# Fitting a nanobody to a YqgQ family protein

The target, a YqgQ family protein from Bacillaceae: MNSVFDVQQLLKKFGIFVYIGERILDLELMESEIKDLYYSNLLSKDDLHKALSILRNEILIEKNRKKSGEEHGK

The starting nanobody: EVQLLESGGGEVQPGGSLRLSCAASGFTFSSRVMSWYRQAPGKQREWVSTININGDTEYAESVKGRFTISRDNAKNTLYLQMSSLRAEDTAVYYCATRNISISGGTPSARIYWGQGTLVTVKP

The predicted pose of the binder on its target:
Amino acid sequence: MNSVFDVQQLLKKFGIFVYIGERILDLELMESEIKDLYYSNLLSKDDLHKALSILRNEILIEKNRKKSGEEHGK
Amino acid sequence: EVQLLESGGGEVQPGGSLRLSCAASGFTFSSRVMSWYRQAPGKQREWVSTININGDTEYAESVKGRFTISRDNAKNTLYLQMSSLRAEDTAVYYCATRNISISGGTPSARIYWGQGTLVTVKP
């Protein structure tokens, strides 16, 4: 499991389709769904750790991109 | 309050069929994605099938072609038609739905479970 796509495929195996339509919100919802699967005993601790690492890194990247855009645009 | 009540479980011979029902209340059924899960003795609970608000369906590979999920929005009822049943299908079957909230700007999800209905496929 190496990408946000892989996390999406994992969630799809549990019938979970994340689509709010806003990138950061979608990533945050994916994180919440992954945690809920773990606490419902549907996901291993190893898969939880891998998925959270990927999602949190991607959220950080997207938030930094938005900061750069705001500083640049005004 | 979200309430989910499964029924229709029982004993069946291999190759047999059962139809499970889930009566839902306490939320707008037609606007929610609905799912079936199952838990065999000594095993982790696993996903079986999901039906979207537009009627699109997804199935776990182990049940494709044998199980059919459906919904009746007028009756607030979710169904699982099971056929070609095998001993490996013996489990407690759970109706489930997910609630998504964007409280404080950050989305979160919570799963709600029914109490389950037992399906036993005799050896």
């Amino acid at each position: 499991m190496n990408s946000v796509f892989d996390v999406q495929q994992l969630l799809k195996k549990f019938g979970i389709f994340v689509y709010i339509g806003e990138r950061i919100l979608d990533l945050e919802l994916m994180e919440s769904e992954i945690k809920d699967l773990y606490y419902s005993n549907l996901l291993s601790k190893d898969d939880l750790h891998k998925a959270l690492s990927i999602l949190r890194n991607e959220i950080l990247i997207e938030k930094n991109r938005k900061k750069s855009g705001e500083e640049h645009g005004k | 309050e979200v309430q989910l009540l499964e029924s229709g479980g029982g004993e069946v011979q291999p190759g047999g069929s059962l139809r499970l029902s889930c009566a839902a209340s306490g939320f707008t059924f037609s606007s929610r994605v609905m799912s079936w899960y199952r838990q065999a003795p000594g095993k982790q609970r696993e996903w079986v099938s999901t039906i979207n608000i537009n009627g699109d369906t997804e199935y776990a590979e182990s049940v494709k072609g044998r199980f059919t999920i459906s919904r009746d929005n007028a009756k607030n009822t979710l169904y699982l038609q099971m056929s070609s049943l095998r001993a490996e299908d013996t489990a407690v079957y759970y109706c489930a739905t997910r609630n998504i909230s964007i409280s404080g700007g950050t989305p979160s999800a919570r799963i709600y479970w029914g109490q389950g209905t037992l399906v036993t496929v005799k050896p």

The site combines a target loop, running from Gly15 to Ile20, with neighboring helices that mix hydrophobic and charged side chains. Numbering is sequential along each chain, with no antibody scheme.

Every structure here is modeled, and every binding verdict is a prediction rather than a measurement. Each round compares a variant with the working design, the best nanobody so far. All swaps are in the nanobody, whose binding loops are CDR1, CDR2 and CDR3. The starting design has no reliable placement on the target, so its contacts are unknown.

## The CDR3 loop

Problem, round 1: What do p.Pro107Ile and p.Ile111Met do to the strength of the complex?

Solution: Nothing notable is predicted. The pose remains uncertain, and neither swap is kept.

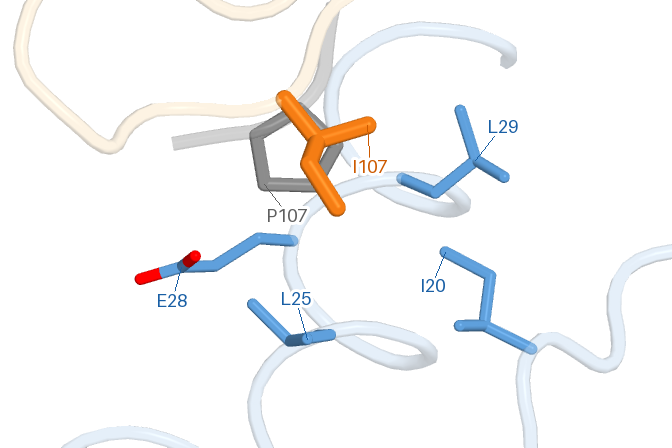
The p.Pro107Ile swap, old side chain gray and new orange, with target Ile20, Leu25, Glu28 and Leu29 in blue. Throughout, dashed lines are the polar contacts of just the one model drawn; the text counts only contacts that most of the models share.

Problem, round 2: Would p.Gly105Glu and p.Ala109His, enlarging two small residues, strengthen the grip?

Solution: No, the predicted grip weakens, with no dependable contacts to explain why.

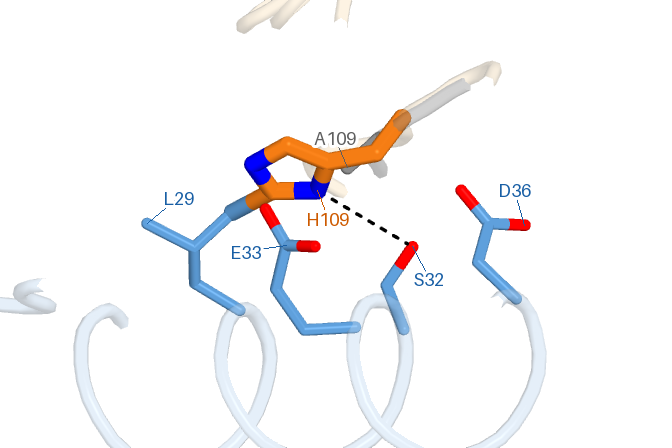
The p.Ala109His swap with target Leu29, Ser32, Glu33 and Asp36.

Problem, round 3: Rank p.Arg98Asn plus p.Ile100Leu against the working design: which binds more strongly?

Solution: The working design, by prediction. The variant loses a positive charge and still has no settled pose.

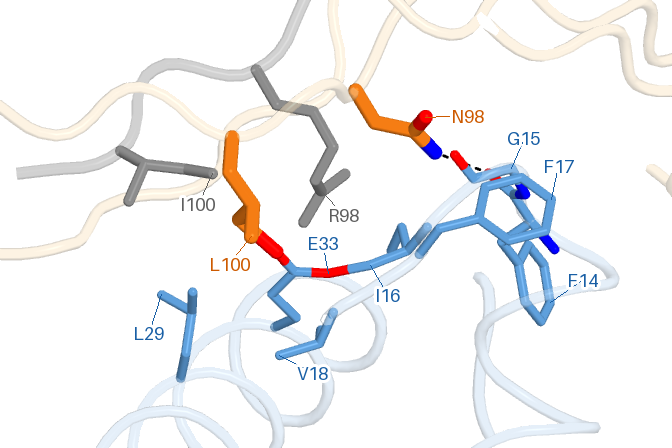
The p.Arg98Asn and p.Ile100Leu swaps with target Ile16, Phe17, Leu29 and Glu33.

Problem, round 4: Does a variant with p.Ile100Arg and p.Ala109Asn bind less or more avidly?

Solution: Less avidly, the model suggests. Both positions turn polar, but their effects cannot be separated.

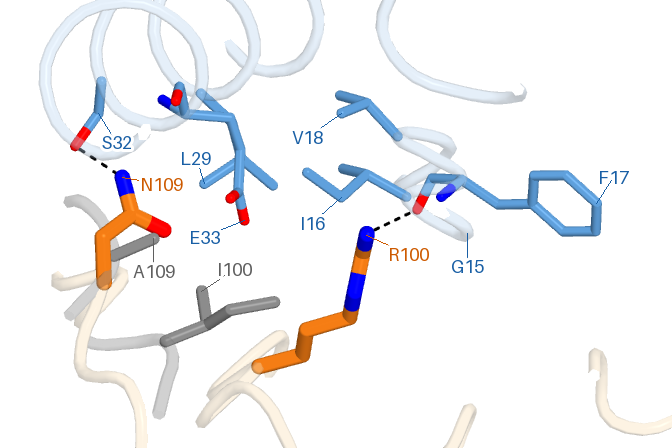
The p.Ile100Arg and p.Ala109Asn swaps with target Ile16, Leu29, Ser32 and Glu33.

## CDR2 alongside CDR3

Problem, round 5: Could p.Ile53Val, trimming one carbon from CDR2, give a tighter hold?

Solution: No, the predicted hold stays similar. Ile53 remains.

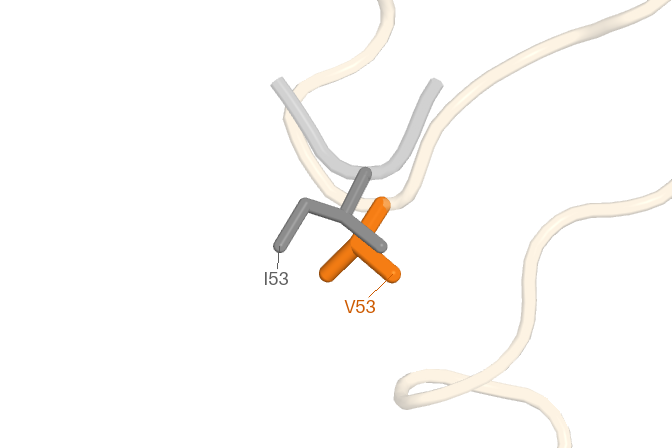
The p.Ile53Val swap, with no target residue close enough to draw.

Problem, round 6: What do p.Arg98Tyr and p.Ile100Thr in CDR3 do to the complex?

Solution: They are predicted to weaken it. The placement is too uncertain to supply a reason.

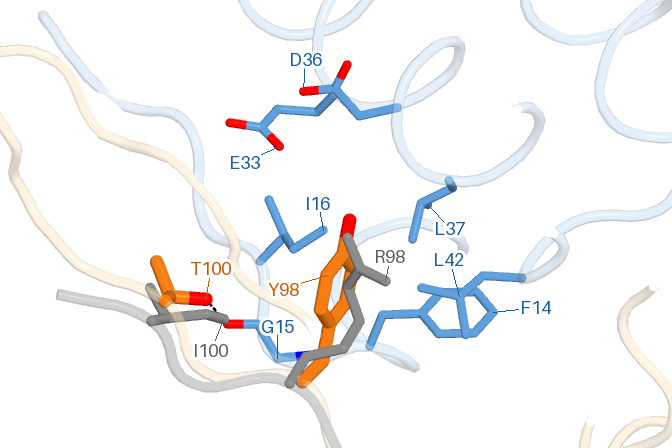
The p.Arg98Tyr and p.Ile100Thr swaps with target Ile16, Glu33 and Asp36, the old binder overlaid on the new pose.

Problem, round 7: Would p.Ala109His alone strengthen the grip?

Solution: No, it weakens the modeled grip. Histidine may therefore account for some of round 2's loss.

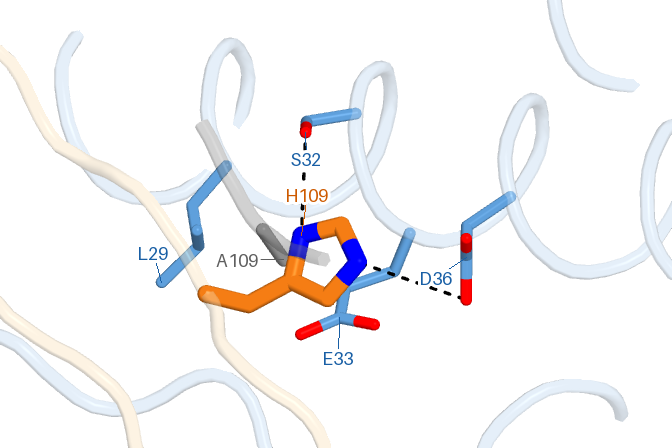
The p.Ala109His swap with target Leu29, Ser32, Glu33 and Asp36.

Problem, round 8: Which binds more strongly, the CDR2 variant p.Asn52Leu or the working design?

Solution: The variant is predicted to be far stronger and becomes the working design. It has a well-defined pose, with Leu52 against target Phe17. Leucine is close to asparagine in size but nonpolar, which probably suits that aromatic ring.

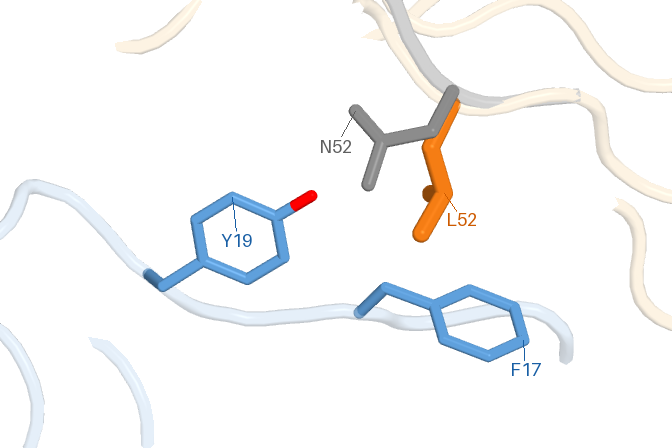
The p.Asn52Leu swap with target Phe17 and Tyr19, the old binder overlaid on the new pose.

Problem, round 9: Binder Glu58 touches target Phe17 and forms a salt bridge with target Lys12, while binder Ile100 rests against target Ile20 and Leu29. Do p.Glu58Asp and p.Ile100Leu make binding less or more avid?

Solution: Far less avid, by prediction, and the pose becomes unreliable. Shorter aspartate may miss the lysine, or leucine's different branching may fit poorly.

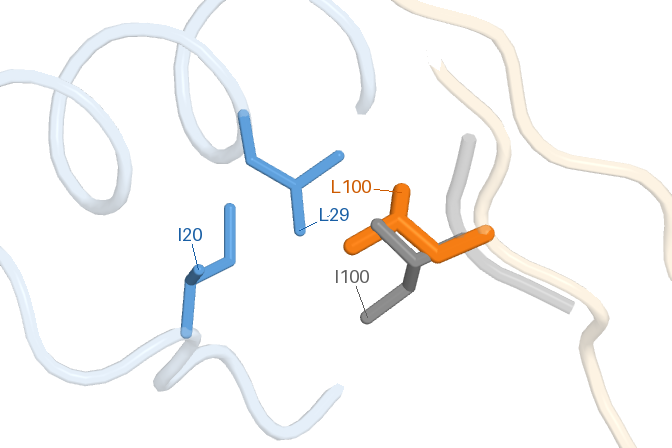
The p.Ile100Leu swap with target Ile20 and Leu29, the variant overlaid on the earlier pose.

## CDR1 and the middle of CDR3

Problem, round 10: Neither Val33 in CDR1 nor Thr106 in CDR3 consistently touches the target. Could p.Val33Asp and p.Thr106Lys tighten the hold?

Solution: Yes, the computed hold is tighter, and both join the working design. Asp33 lies against target Tyr19 and hydrogen-bonds to it, while Lys106 forms a salt bridge with target Glu28. Either new polar partnership, or both, could explain the gain.

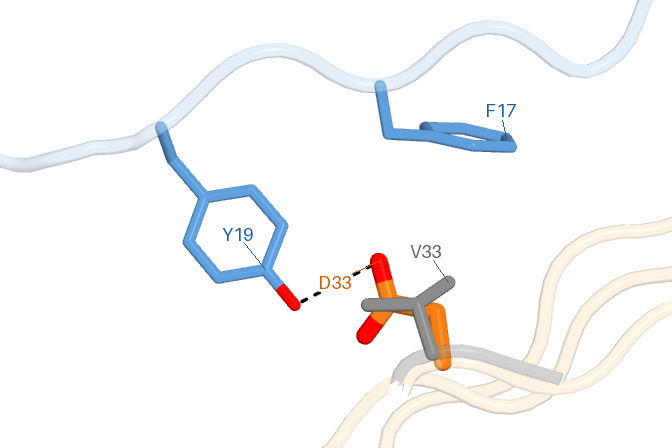
The p.Val33Asp swap with target Phe17 and Tyr19.

Problem, round 11: Binder Lys106 pairs with target Glu28, and binder Pro107 nestles against the target helix at Leu25, Glu28 and Leu29. What do p.Lys106Arg and p.Pro107Asn do to the complex?

Solution: They greatly weaken it in the model, leaving no trustworthy pose. Arginine preserves the charge, so losing proline's rigid, nonpolar ring is a plausible cause, though not isolated here.

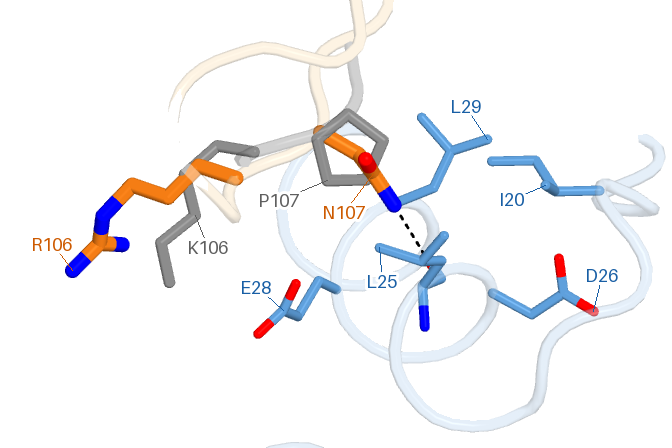
The p.Lys106Arg and p.Pro107Asn swaps with target Leu25, Glu28 and Leu29.

Problem, round 12: Binder Asn99 and Ser101 make no lasting target contact. Would p.Asn99Glu and p.Ser101Ile strengthen the grip?

Solution: Yes, predicted binding strengthens, and both are kept. Neither new residue steadily touches the target, so contacts do not explain the gain.

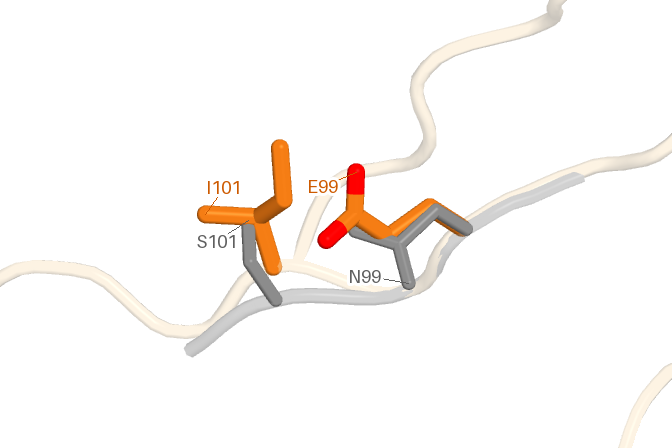
The p.Asn99Glu and p.Ser101Ile swaps, with no target residue close enough to draw.

## Facing the target's loop and helix

Problem, round 13: Binder Leu52 now touches target Phe17 and Tyr19, and binder Pro107 still meets the helix. Rank p.Leu52Asn plus p.Pro107Ile against the working design: which binds more strongly?

Solution: The working design, by a wide predicted margin. The variant cannot be placed reliably. Undoing round 8 probably contributes, although the proline swap may too.

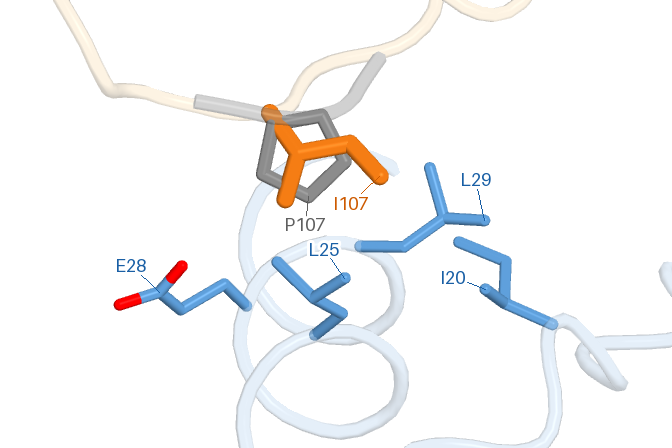
The p.Pro107Ile swap with target Ile20, Leu25, Glu28 and Leu29.

Problem, round 14: Starting from those same contacts, does a variant with p.Leu52Asn and p.Pro107Val bind less or more avidly?

Solution: Far less avidly, the model says. Val107 retains proline's partners, and Asn52 touches target Phe17 but not Tyr19. Elsewhere, binder Asp33 stops packing against target Tyr19, binder Trp47 leaves target Phe17, and binder Tyr37 loses its hydrogen bond to the target Phe14 backbone. New contacts from binder Trp47 to target Lys13 and binder Thr50 to target Gly15 apparently cannot compensate.

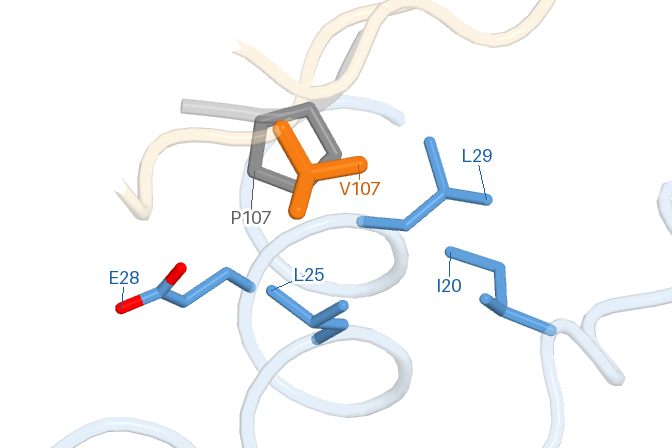
The p.Pro107Val swap with target Ile20, Leu25, Glu28 and Leu29.

Problem, round 15: Binder Arg98 lies against target Ile16 and forms a salt bridge with target Glu33. Could p.Arg98Lys, with p.Pro107Lys at the helix contact, tighten the hold?

Solution: No, the predicted hold is far looser, with no clear pose. Lysine may not reproduce arginine's geometry at 98, or its charge at 107 may sit badly beside the target's leucines.

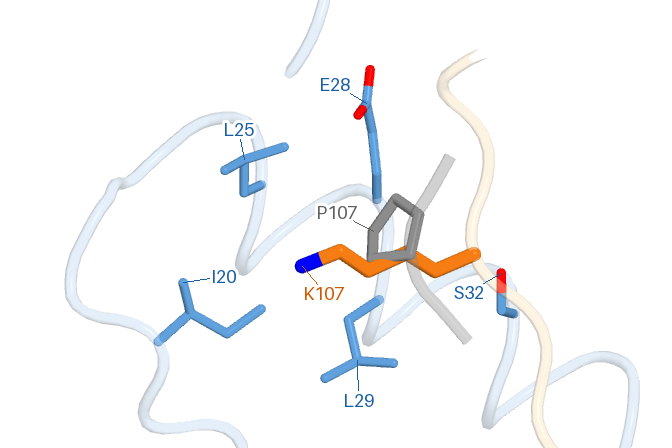
The p.Pro107Lys swap with target Leu25, Glu28, Leu29 and Ser32.

Problem, round 16: Binder Leu52 meets target Phe17 and Tyr19, while binder Glu58 meets target Lys12 and Phe17. What do p.Leu52Phe and p.Glu58Tyr do to the complex?

Solution: They are expected to weaken it. Both new rings touch target Phe17, but the salt bridge to target Lys12 disappears, and binder positions 52 and 33 stop packing against target Tyr19. Those losses likely outweigh the added aromatic surface.

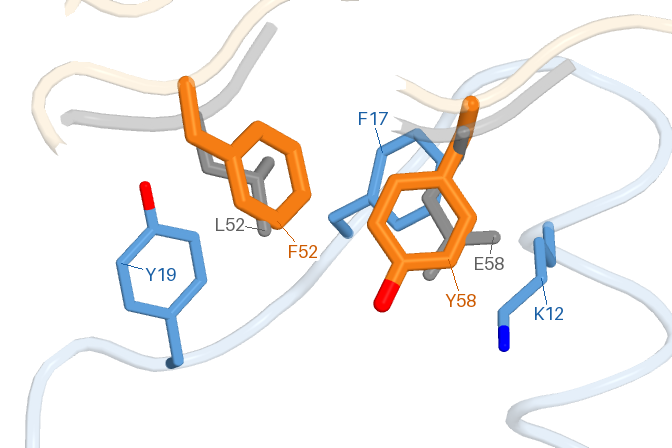
The p.Leu52Phe and p.Glu58Tyr swaps with target Lys12, Phe17 and Tyr19.

Problem, round 17: Binder Arg98 engages target Ile16 and Glu33, while binder Ser108 only grazes target Leu29 and Ser32. Would p.Arg98Asp and p.Ser108Tyr strengthen the grip?

Solution: No, the modeled grip weakens sharply and the pose becomes uncertain. Aspartate may repel target Glu33, and tyrosine may crowd the helix.

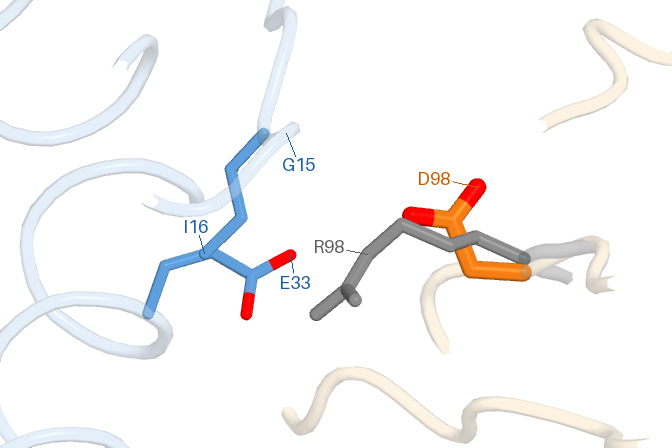
The p.Arg98Asp swap with target Gly15, Ile16 and Glu33, the variant overlaid on the earlier pose.

## The whole interface

The best design carries p.Val33Asp, p.Asn52Leu, p.Asn99Glu, p.Ser101Ile and p.Thr106Lys. It has a confidently modeled interface and is predicted to bind far better than the start.

Its sequence: EVQLLESGGGEVQPGGSLRLSCAASGFTFSSRDMSWYRQAPGKQREWVSTILINGDTEYAESVKGRFTISRDNAKNTLYLQMSSLRAEDTAVYYCATREIIISGGKPSARIYWGQGTLVTVKP

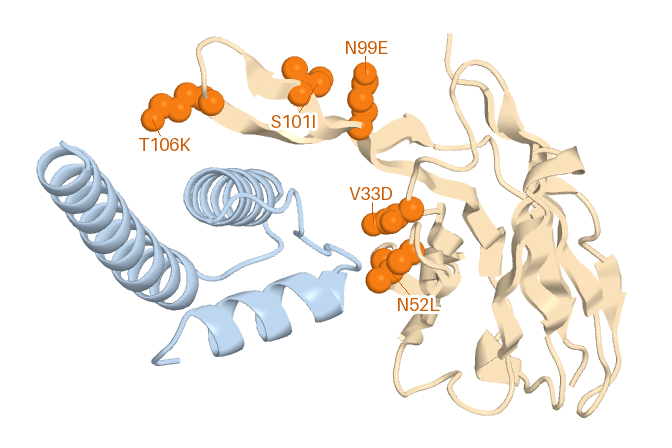
The final complex, target pale blue and binder pale orange, with side chains changed from the start as orange spheres.

The predictions favor a binder that surrounds target Phe17 while also engaging target Tyr19. A medium-sized hydrophobic residue at binder position 52 has the clearest support, since leucine brings a large gain by itself. Binder Trp47 and Thr50 help cover target Phe17, binder Asp33 hydrogen-bonds to target Tyr19, and binder Tyr37 to the target Phe14 backbone. In CDR3, nonpolar Ile100 and Pro107 cover a second patch, target Ile20, Leu25 and Leu29.

Around these patches, the models favor complementary charges: binder Glu58, Arg98 and Lys106 opposite target Lys12, Glu33 and Glu28, respectively. Binder Glu99 and Ile101 help as a pair, for unclear reasons.

The predictions argue against asparagine at 52 and, at least in the starting design, histidine at 109. Once the pose is established, every variant altering binder position 58, 98, 100 or 107 fares worse, even with conservative chemistry. Those swaps all come in pairs, so individual blame is uncertain, but the models favor preserving side-chain length and shape as well as charge.